Scientist: The target is a HEAT repeat domain-containing protein from Thomasclavelia.

Target sequence: MKTDTETLRKRGFLTNTEAEPYFLYSKEELLELLKDKTAVNRTAALFILRSFVDINELDEILLRMLVKEKALYTKLEICDILTTGNELTIKRMIPYMGTIRGNQHRTIPEKVSKKKSYPLPRDIIARTMAKMNPDYFSTILEIINYPEDKVVAEAIDAIGWMVFYHQELATAKNYQTVIQSFERYHDNELMKWKLIICLSSFNQSEAFLKQLDFQNPVVQAEIERSLSLINKRKSKVVY

Starting nanobody, numbered sequentially: EVQLVESGGGVVQPGGSLRLSCVASRIDFDKAVMAWYRQTPGNQRDWLATIYPSGVTKYADSVKGRFTVSRDNAKNTVYLQMNSLRPEDTALYYCRDTEYNYWGQGTLVTVSS

Backbone model:
């Protein structure tokens, strides 16, 4: 029926004119407004700060805010601002990967998705990274070599998503980096499951995927899904 | 995706004026918050001015009173009028939709005697 105005405001939804009372606030006043009890006012502060404050001044503030933020549209604004970040922003995001909320995959799901699209990362930091400017992909890809498996698990989701939607990133060099991670996780079925999804973004992986054989039927079905995504992509470009 | 084309740069004497233009495409310009930046070699880009869809503006202290940002939504264009130019205003000038992390090639302004 309806998401009424009061419900949207409690979730931090900012209408066209609601930021206007704060346009002439100083940077310091806007930073204080980020702490306001009213979600719409926090979103208004974000909307204004992003327009004139350097991202590397904001990014750590935003990451700390994101840990506690519950209002949907306020969270979306924080994440949208972070997507405008750079290499330093990415490095500052890494400690937060896998730590905000608890919706990350900790085990292989009971069923493979029937969707023919690449899955959106569940981790809010990985999801944000996936939507950043692809010019920073090399910095995001480097995370696959980090020692912390929790961090690498979420980075794989971001890497796969970014390459899927930016096929110029599916180079032989980048493929080699991802495939080497498969060897690193020889004894970790969850990580191999995530890598099978990531490899769907790389046409070069087709022969490798066809040779894989897993006893877990969900992982085996994921191989078939990844091959289907590769085949669908190849069918769209016939030249 | 987003395309931003800056123009209007050139060589001027101190005290002179220039008007920069930026044509934006593939964005919802009527709702866009547009900003101007400049960059000298070896330095970070400096924010100069922001203009909101409502027409409200903000300026960095270094340019307040000398620079004026304006917009023409019918032409998807943002302008930077630069008056009383100084040698330290010499830089590569960029426009930006503050929602996106994309930078055009910029337009060069040189202020020299």
């Amino acid at each position: 029926m309806k998401t009424d105005t009061e419900t949207l405001r409690k979730r931090g939804f900012l209408t066209n004119t609601e930021a206007e009372p704060y346009f002439l606030y100083s940077k310091e006043e806007l930073l204080e407004l980020l702490k306001d009890k009213t979600a719409v006012n926090r979103t208004a502060a974000l909307f204004i700060l992003r327009s004139f404050v350097d991202i590397n001044e904001l990014d750590e503030i935003l990451l700390r805010m994101l840990v506690k933020e519950k209002a949907l549209y306020t969270k979306l604004e924080i994440c949208d601002i972070l997507t405008t970040g750079n290499e330093l922003t990415i490095k500052r995001m890494i400690p937060y990967m896998g730590t905000i909320r608890g919706n990350q995959h900790r085990t292989i799901p009971e069923k493979v998705s029937k969707k023919k699209s690449y899955p959106l990362p569940r981790d809010i930091i990985a999801r944000t990274m996936a939507k950043m400017n692809p010019d920073y992909f090399s910095t995001i890809l480097e995370i696959i070599n980090y020692p912390e498996d929790k961090v690498v698990a979420e980075a794989i989701d971001a890497i796969g998503w970014m390459v899927f939607y930016h096929q110029e990133l599916a180079t032989a060099k980048n493929y080699q980096t991802v495939i080497q991670s498969f060897e690193r996780y020889h004894d970790n079925e969850l990580m191999k499951w995530k890598l099978i999804i990531c490899l769907s973004s790389f046409n070069q992986s087709e022969a490798f995927l066809k040779q894989l054989d897993f006893q877990n039927p969900v992982v085996q079905a994921e191989i078939e899904r990844s091959l289907s995504l590769i085949n669908k992509r190849k069918s769209k470009v016939v030249y | 995706e987003v395309q931003l084309v800056e123009s209007g740069g050139g060589v001027v004497q101190p005290g002179g004026s220039l008007r920069l233009s930026c044509v934006a495409s593939r964005i919802d310009f009527d709702k866009a918050v547009m900003a101007w930046y400049r960059q000298t070699p070896g330095n970070q880009r400096d924010w100069l001015a922001t203009i909101y869809p409502s027409g409200v503006t903000k300026y960095a202290d270094s340019v307040k009173g000398r620079f004026t940002v304006s917009r023409d939504n019918a032409k998807n264009t943002v302008y930077l009028q630069m008056n009383s130019l100084r040698p330290e205003d010499t830089a590569l000038y960029y426009c930006r939709d503050t929602e996106y992390n994309y930078w055009g090639q910029g337009t060069l302004v040189t202020v020299s005697s």

Colleague: The structures and outcomes are all computed rather than measured, with each effect based on how a structure prediction model rates the interface.

Scientist: What does T50Q do in the binder's CDR2?

Colleague: It is predicted to impair binding severely. Thr50 hydrogen-bonds to the backbone of target Ser51, whereas the glutamine variant cannot be placed reliably. Glutamine can also donate a hydrogen bond, but may be too long for this one.

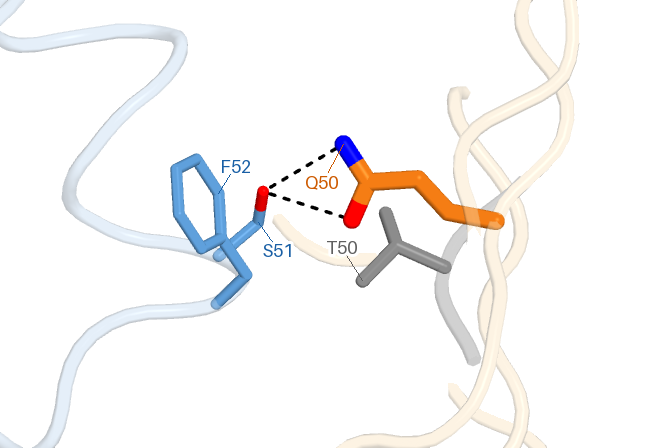
T50Q near target Ser51 and Phe52, with the old side chain gray, the new one orange and target residues blue. These views use one predicted model apiece and draw its polar contacts as dashes; the text goes by what most predictions agree on, which may be fewer bonds.

Scientist: And E99D, in CDR3?

Colleague: Predicted binding is essentially unchanged. Glu99 only grazes target Arg50 and Thr84, so there seems little to lose. The shorter aspartate lies near the like charge of target Asp80, at no evident cost. Glutamate stays.

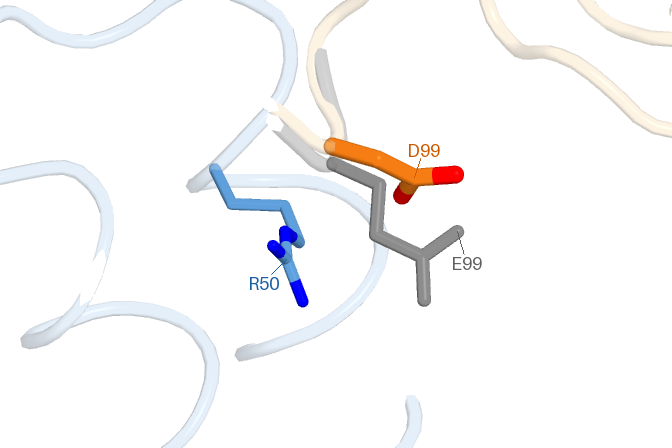
E99D beside target Arg50.

Scientist: What about K31R in CDR1?

Colleague: The predicted effect is neutral. Neither positively charged side chain keeps a steady contact with the target, and Lys31 remains.

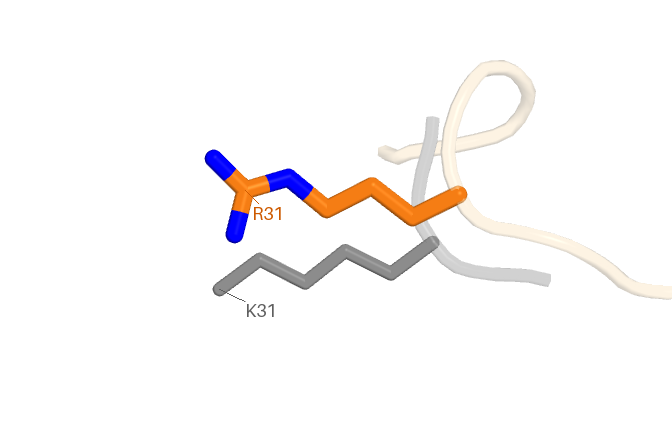
K31R, with no target residue close enough to draw.

Scientist: How does V56S fare in CDR2?

Colleague: It comes out far behind in the prediction. Val56 rests against target Phe23, and with serine no dependable binding arrangement emerges. A polar hydroxyl may suit that aromatic neighbor poorly, though this is only an inference.

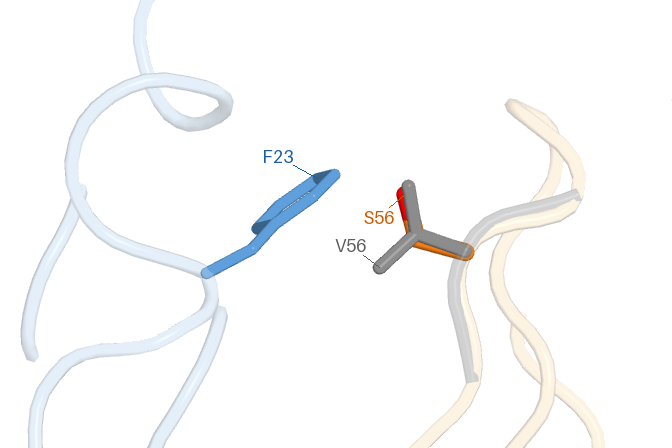
V56S laid onto the earlier design's pose, beside target Phe23.

Scientist: What happens with Y52D, in the same loop?

Colleague: Predicted binding is sharply reduced. The binder's Tyr52 packs against target Phe23, Phe47 and Ser51, and hydrogen-bonds to that serine. With aspartate, the model finds no convincing complex. A small, charged group is probably a poor substitute for a ring on this largely hydrophobic patch.

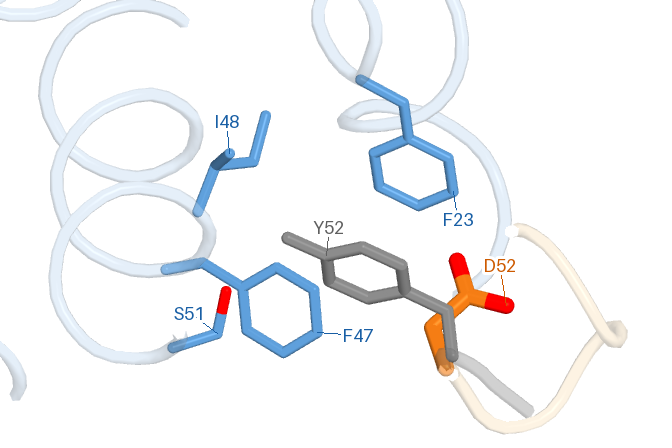
Y52D laid onto the earlier design's pose, with target Phe23, Phe47, Ile48 and Ser51.

Scientist: And T98V in CDR3?

Colleague: It comes out about level in the prediction. Thr98 lies against target Ser51, and the similarly shaped valine touches Arg50 too. Meanwhile, binder Asn101 loses hydrogen bonds to target Gly85 and Asn133. The threonine hydroxyl appears dispensable, but the change is not kept.

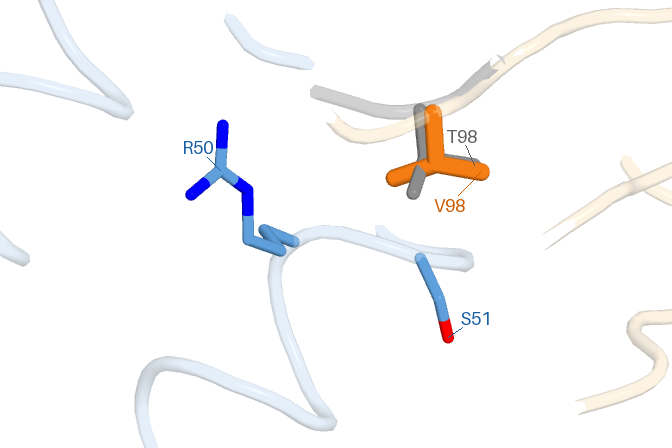
T98V with target Arg50 and Ser51.

Scientist: What does K58D do in CDR2?

Colleague: The predicted effect is strongly negative. Lys58 hydrogen-bonds to the backbone of target Phe23 and Tyr25 and packs against the target's Phe52. The aspartate variant has no reliable placement. Backbone carbonyls welcome a donor such as lysine's amino group, which a carboxylate cannot replace.

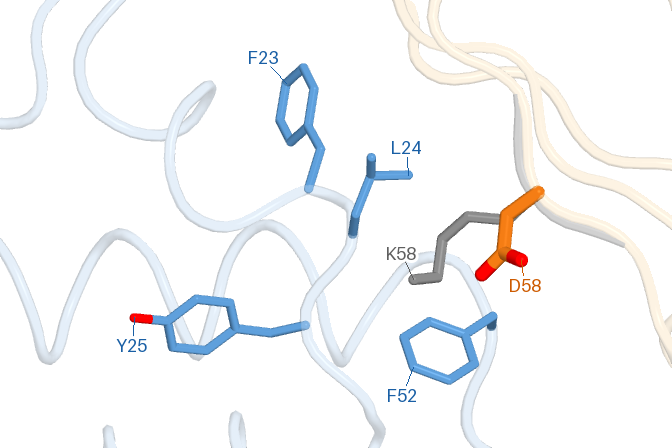
K58D laid onto the earlier design's pose, with target Phe23, Leu24, Tyr25 and Phe52.

Scientist: And K58G?

Colleague: That is computed to be highly unfavorable, and the docking is again uncertain. Glycine brings no negative charge, so losing lysine's bonds and packing may be damaging enough.

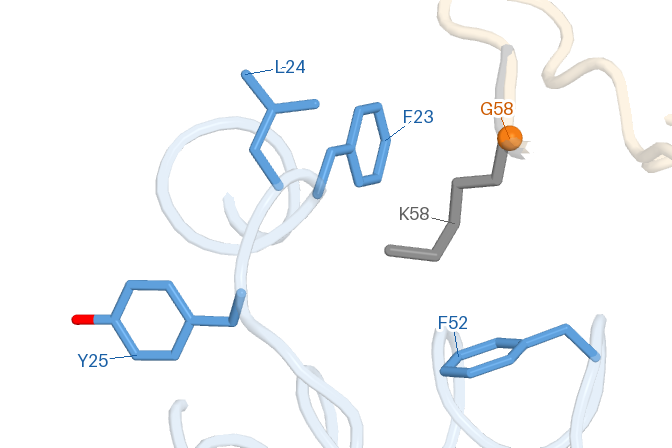
K58G laid onto the earlier design's pose, near target Phe23, Leu24, Tyr25 and Phe52.

Scientist: How about K58S?

Colleague: It is predicted to impair binding greatly, with no trustworthy complex. Serine can donate a hydrogen bond, but is presumably too short to reach the target backbone as lysine does.

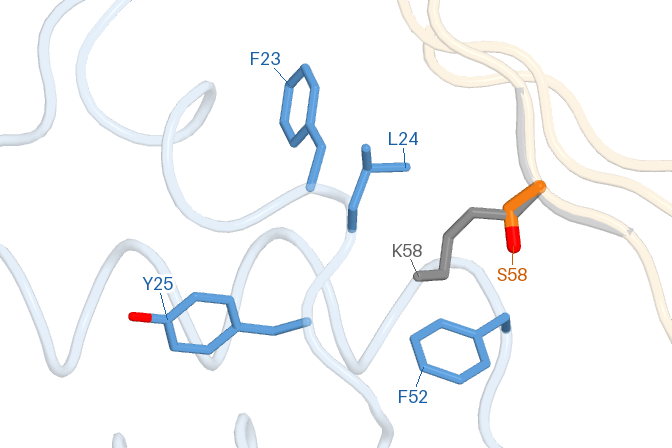
K58S laid onto the earlier design's pose, beside target Phe23, Leu24, Tyr25 and Phe52.

Scientist: What does Y100R do in CDR3?

Colleague: It is predicted to improve binding, and replaces the starting sequence as the best design so far. Tyr100 only brushes target Thr84, and arginine has no lasting target contact. Binder Asn101 also loses its hydrogen bonds to target Gly85 and Asn133. These contacts don't explain the gain.

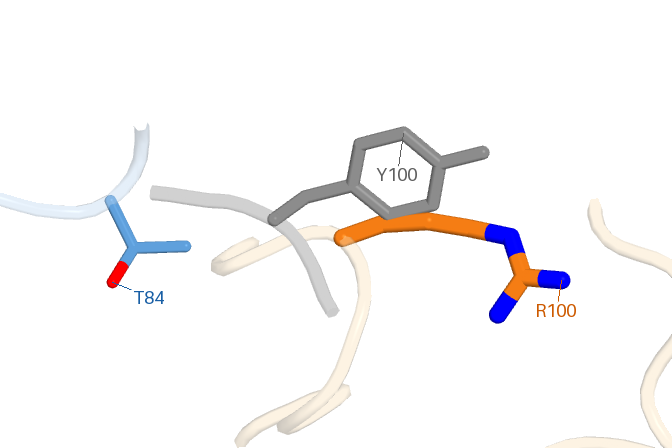
Y100R near target Thr84.

Scientist: With Arg100 in place, what about P53V in CDR2?

Colleague: Predicted binding is about the same. Neither proline nor valine touches the target consistently in this design, and the loop seems to tolerate either. Pro53 stays.

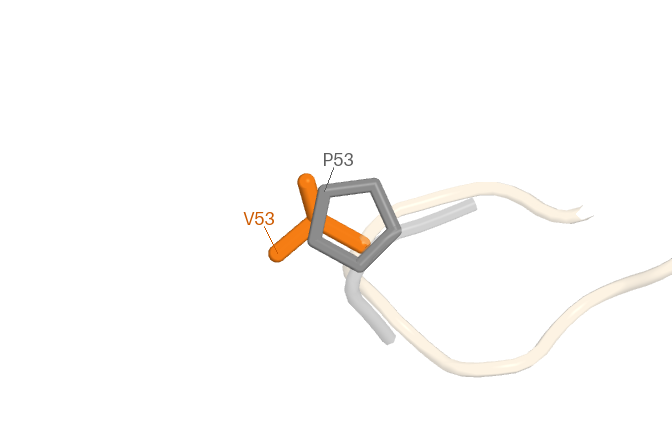
P53V, with no target residue near enough to show.

Scientist: And K58F?

Colleague: It falls far behind the best design so far in the prediction, with no credible placement on the target. Phenylalanine offers bulk for packing, but its ring cannot make lysine's hydrogen bonds to the target backbone. Size alone appears insufficient.

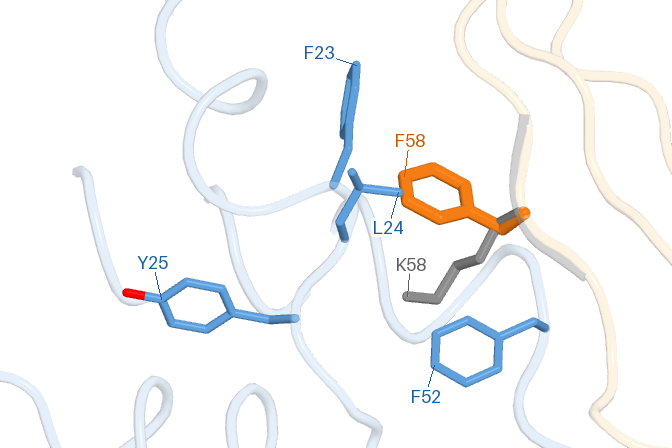
K58F laid onto the earlier design's pose, with target Phe23, Leu24, Tyr25 and Phe52.

Scientist: How does Y52F fare?

Colleague: It comes out ahead in the prediction and is carried forward with Y100R. The binder's ring still packs against target Phe23 and Phe47, and gives up the Ser51 contact and hydrogen bond while meeting Ile48. Elsewhere, binder Val56 gains contact with target Leu24 and binder Glu99 with target Phe47, while binder Asn101 loses its hydrogen bond to target Thr84. Without the hydroxyl, the ring may settle better among these nonpolar side chains.

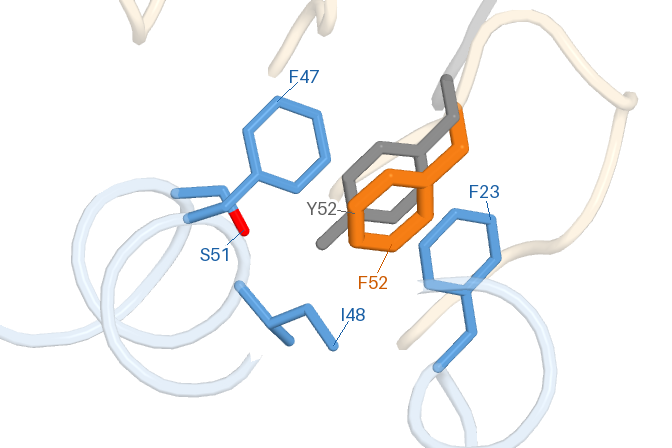
Y52F with target Phe23, Phe47, Ile48 and Ser51.

Scientist: What does V56G do on top of those changes?

Colleague: The predicted effect is positive, making this the best design so far. Val56 packs against target Phe23 and Leu24, whereas glycine hardly touches Phe23. However, the binder's Phe52 now reaches target Glu20 and Ser51, and its Pro53 also meets Glu20. Binder Glu99 loses its contact with target Phe47. Glycine's small size or backbone freedom may let CDR2 fit more closely.

Scientist: How does that square with V56S?

Colleague: Valine's packing is evidently not essential in this design. Serine keeps a polar side chain and lacks glycine's flexibility, which could matter. But V56S comes before Y100R and Y52F, so the comparison is not direct.

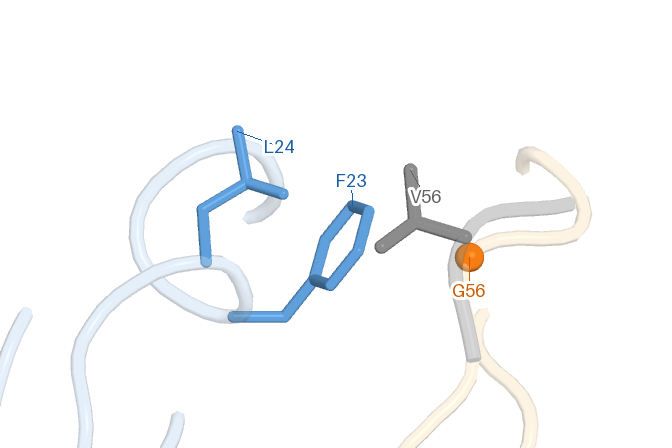
V56G beside target Phe23 and Leu24.

Scientist: And K58A?

Colleague: Predicted binding is greatly reduced. Here Lys58 bonds to the backbone of target Phe23 and Tyr25 and packs against the target's Ile48 and Phe52. Alanine holds no steady target contact, its methyl group probably being too short to stand in. Lysine stays.

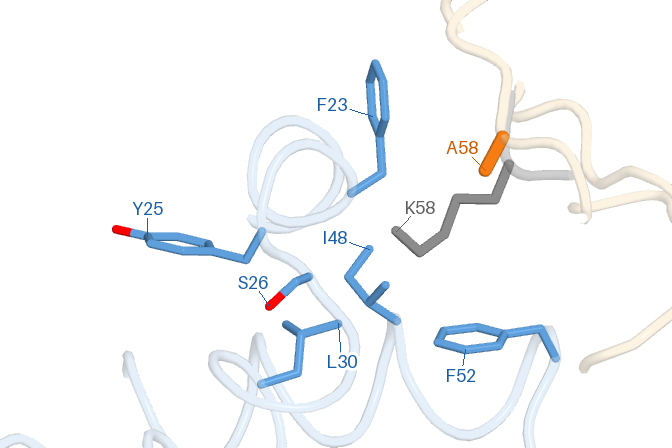
K58A with target Phe23, Tyr25, Ser26, Leu30, Ile48 and Phe52.

Scientist: Which design is best overall?

Colleague: The one with Y100R+Y52F+V56G, which comes out far ahead of the start in the prediction and has a confidently modelled interface.

Final sequence: EVQLVESGGGVVQPGGSLRLSCVASRIDFDKAVMAWYRQTPGNQRDWLATIFPSGGTKYADSVKGRFTVSRDNAKNTVYLQMNSLRPEDTALYYCRDTERNYWGQGTLVTVSS

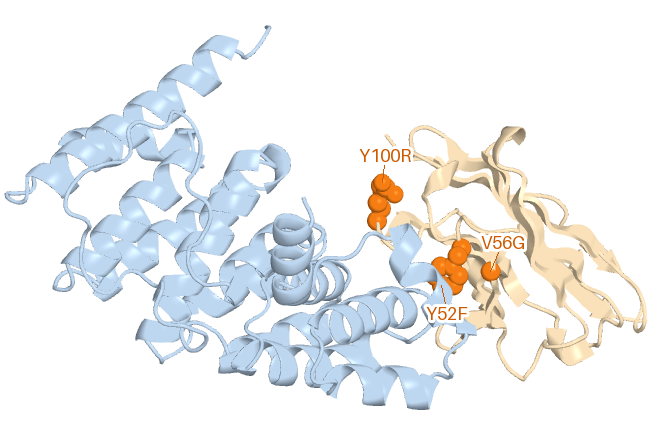
The whole final complex, with the target pale blue, the binder pale orange and side chains that differ from the start as orange spheres.

Scientist: So what does this target want from a binder?

Colleague: The predictions put most weight on CDR2. They favor a nonpolar aromatic ring at binder position 52, against target Glu20, Phe23, Phe47, Ile48 and Ser51. They favor lysine at 58, with the reach to bond to the backbone of target Phe23 and Tyr25, and compact threonine at 50, bonding to the backbone of target Ser51. Glycine is preferred at 56 alongside the binder's Phe52, and arginine at 100 helps for unclear reasons.

In the final model, binder Val33 and framework Trp47 add packing on target Phe47 and Phe52, respectively. Binder Ser54 hydrogen-bonds to target Glu20, binder Glu99 to target Asn16 and Arg50, and binder Asn101 to target Thr84. No round isolates the value of those contacts.

Binder positions 31, 53, 98 and 99 tolerate the changes tried. The predictions argue against glutamine at 50, aspartate at 52, serine at 56 in the starting design, and any acidic, small or aromatic replacement tried for Lys58.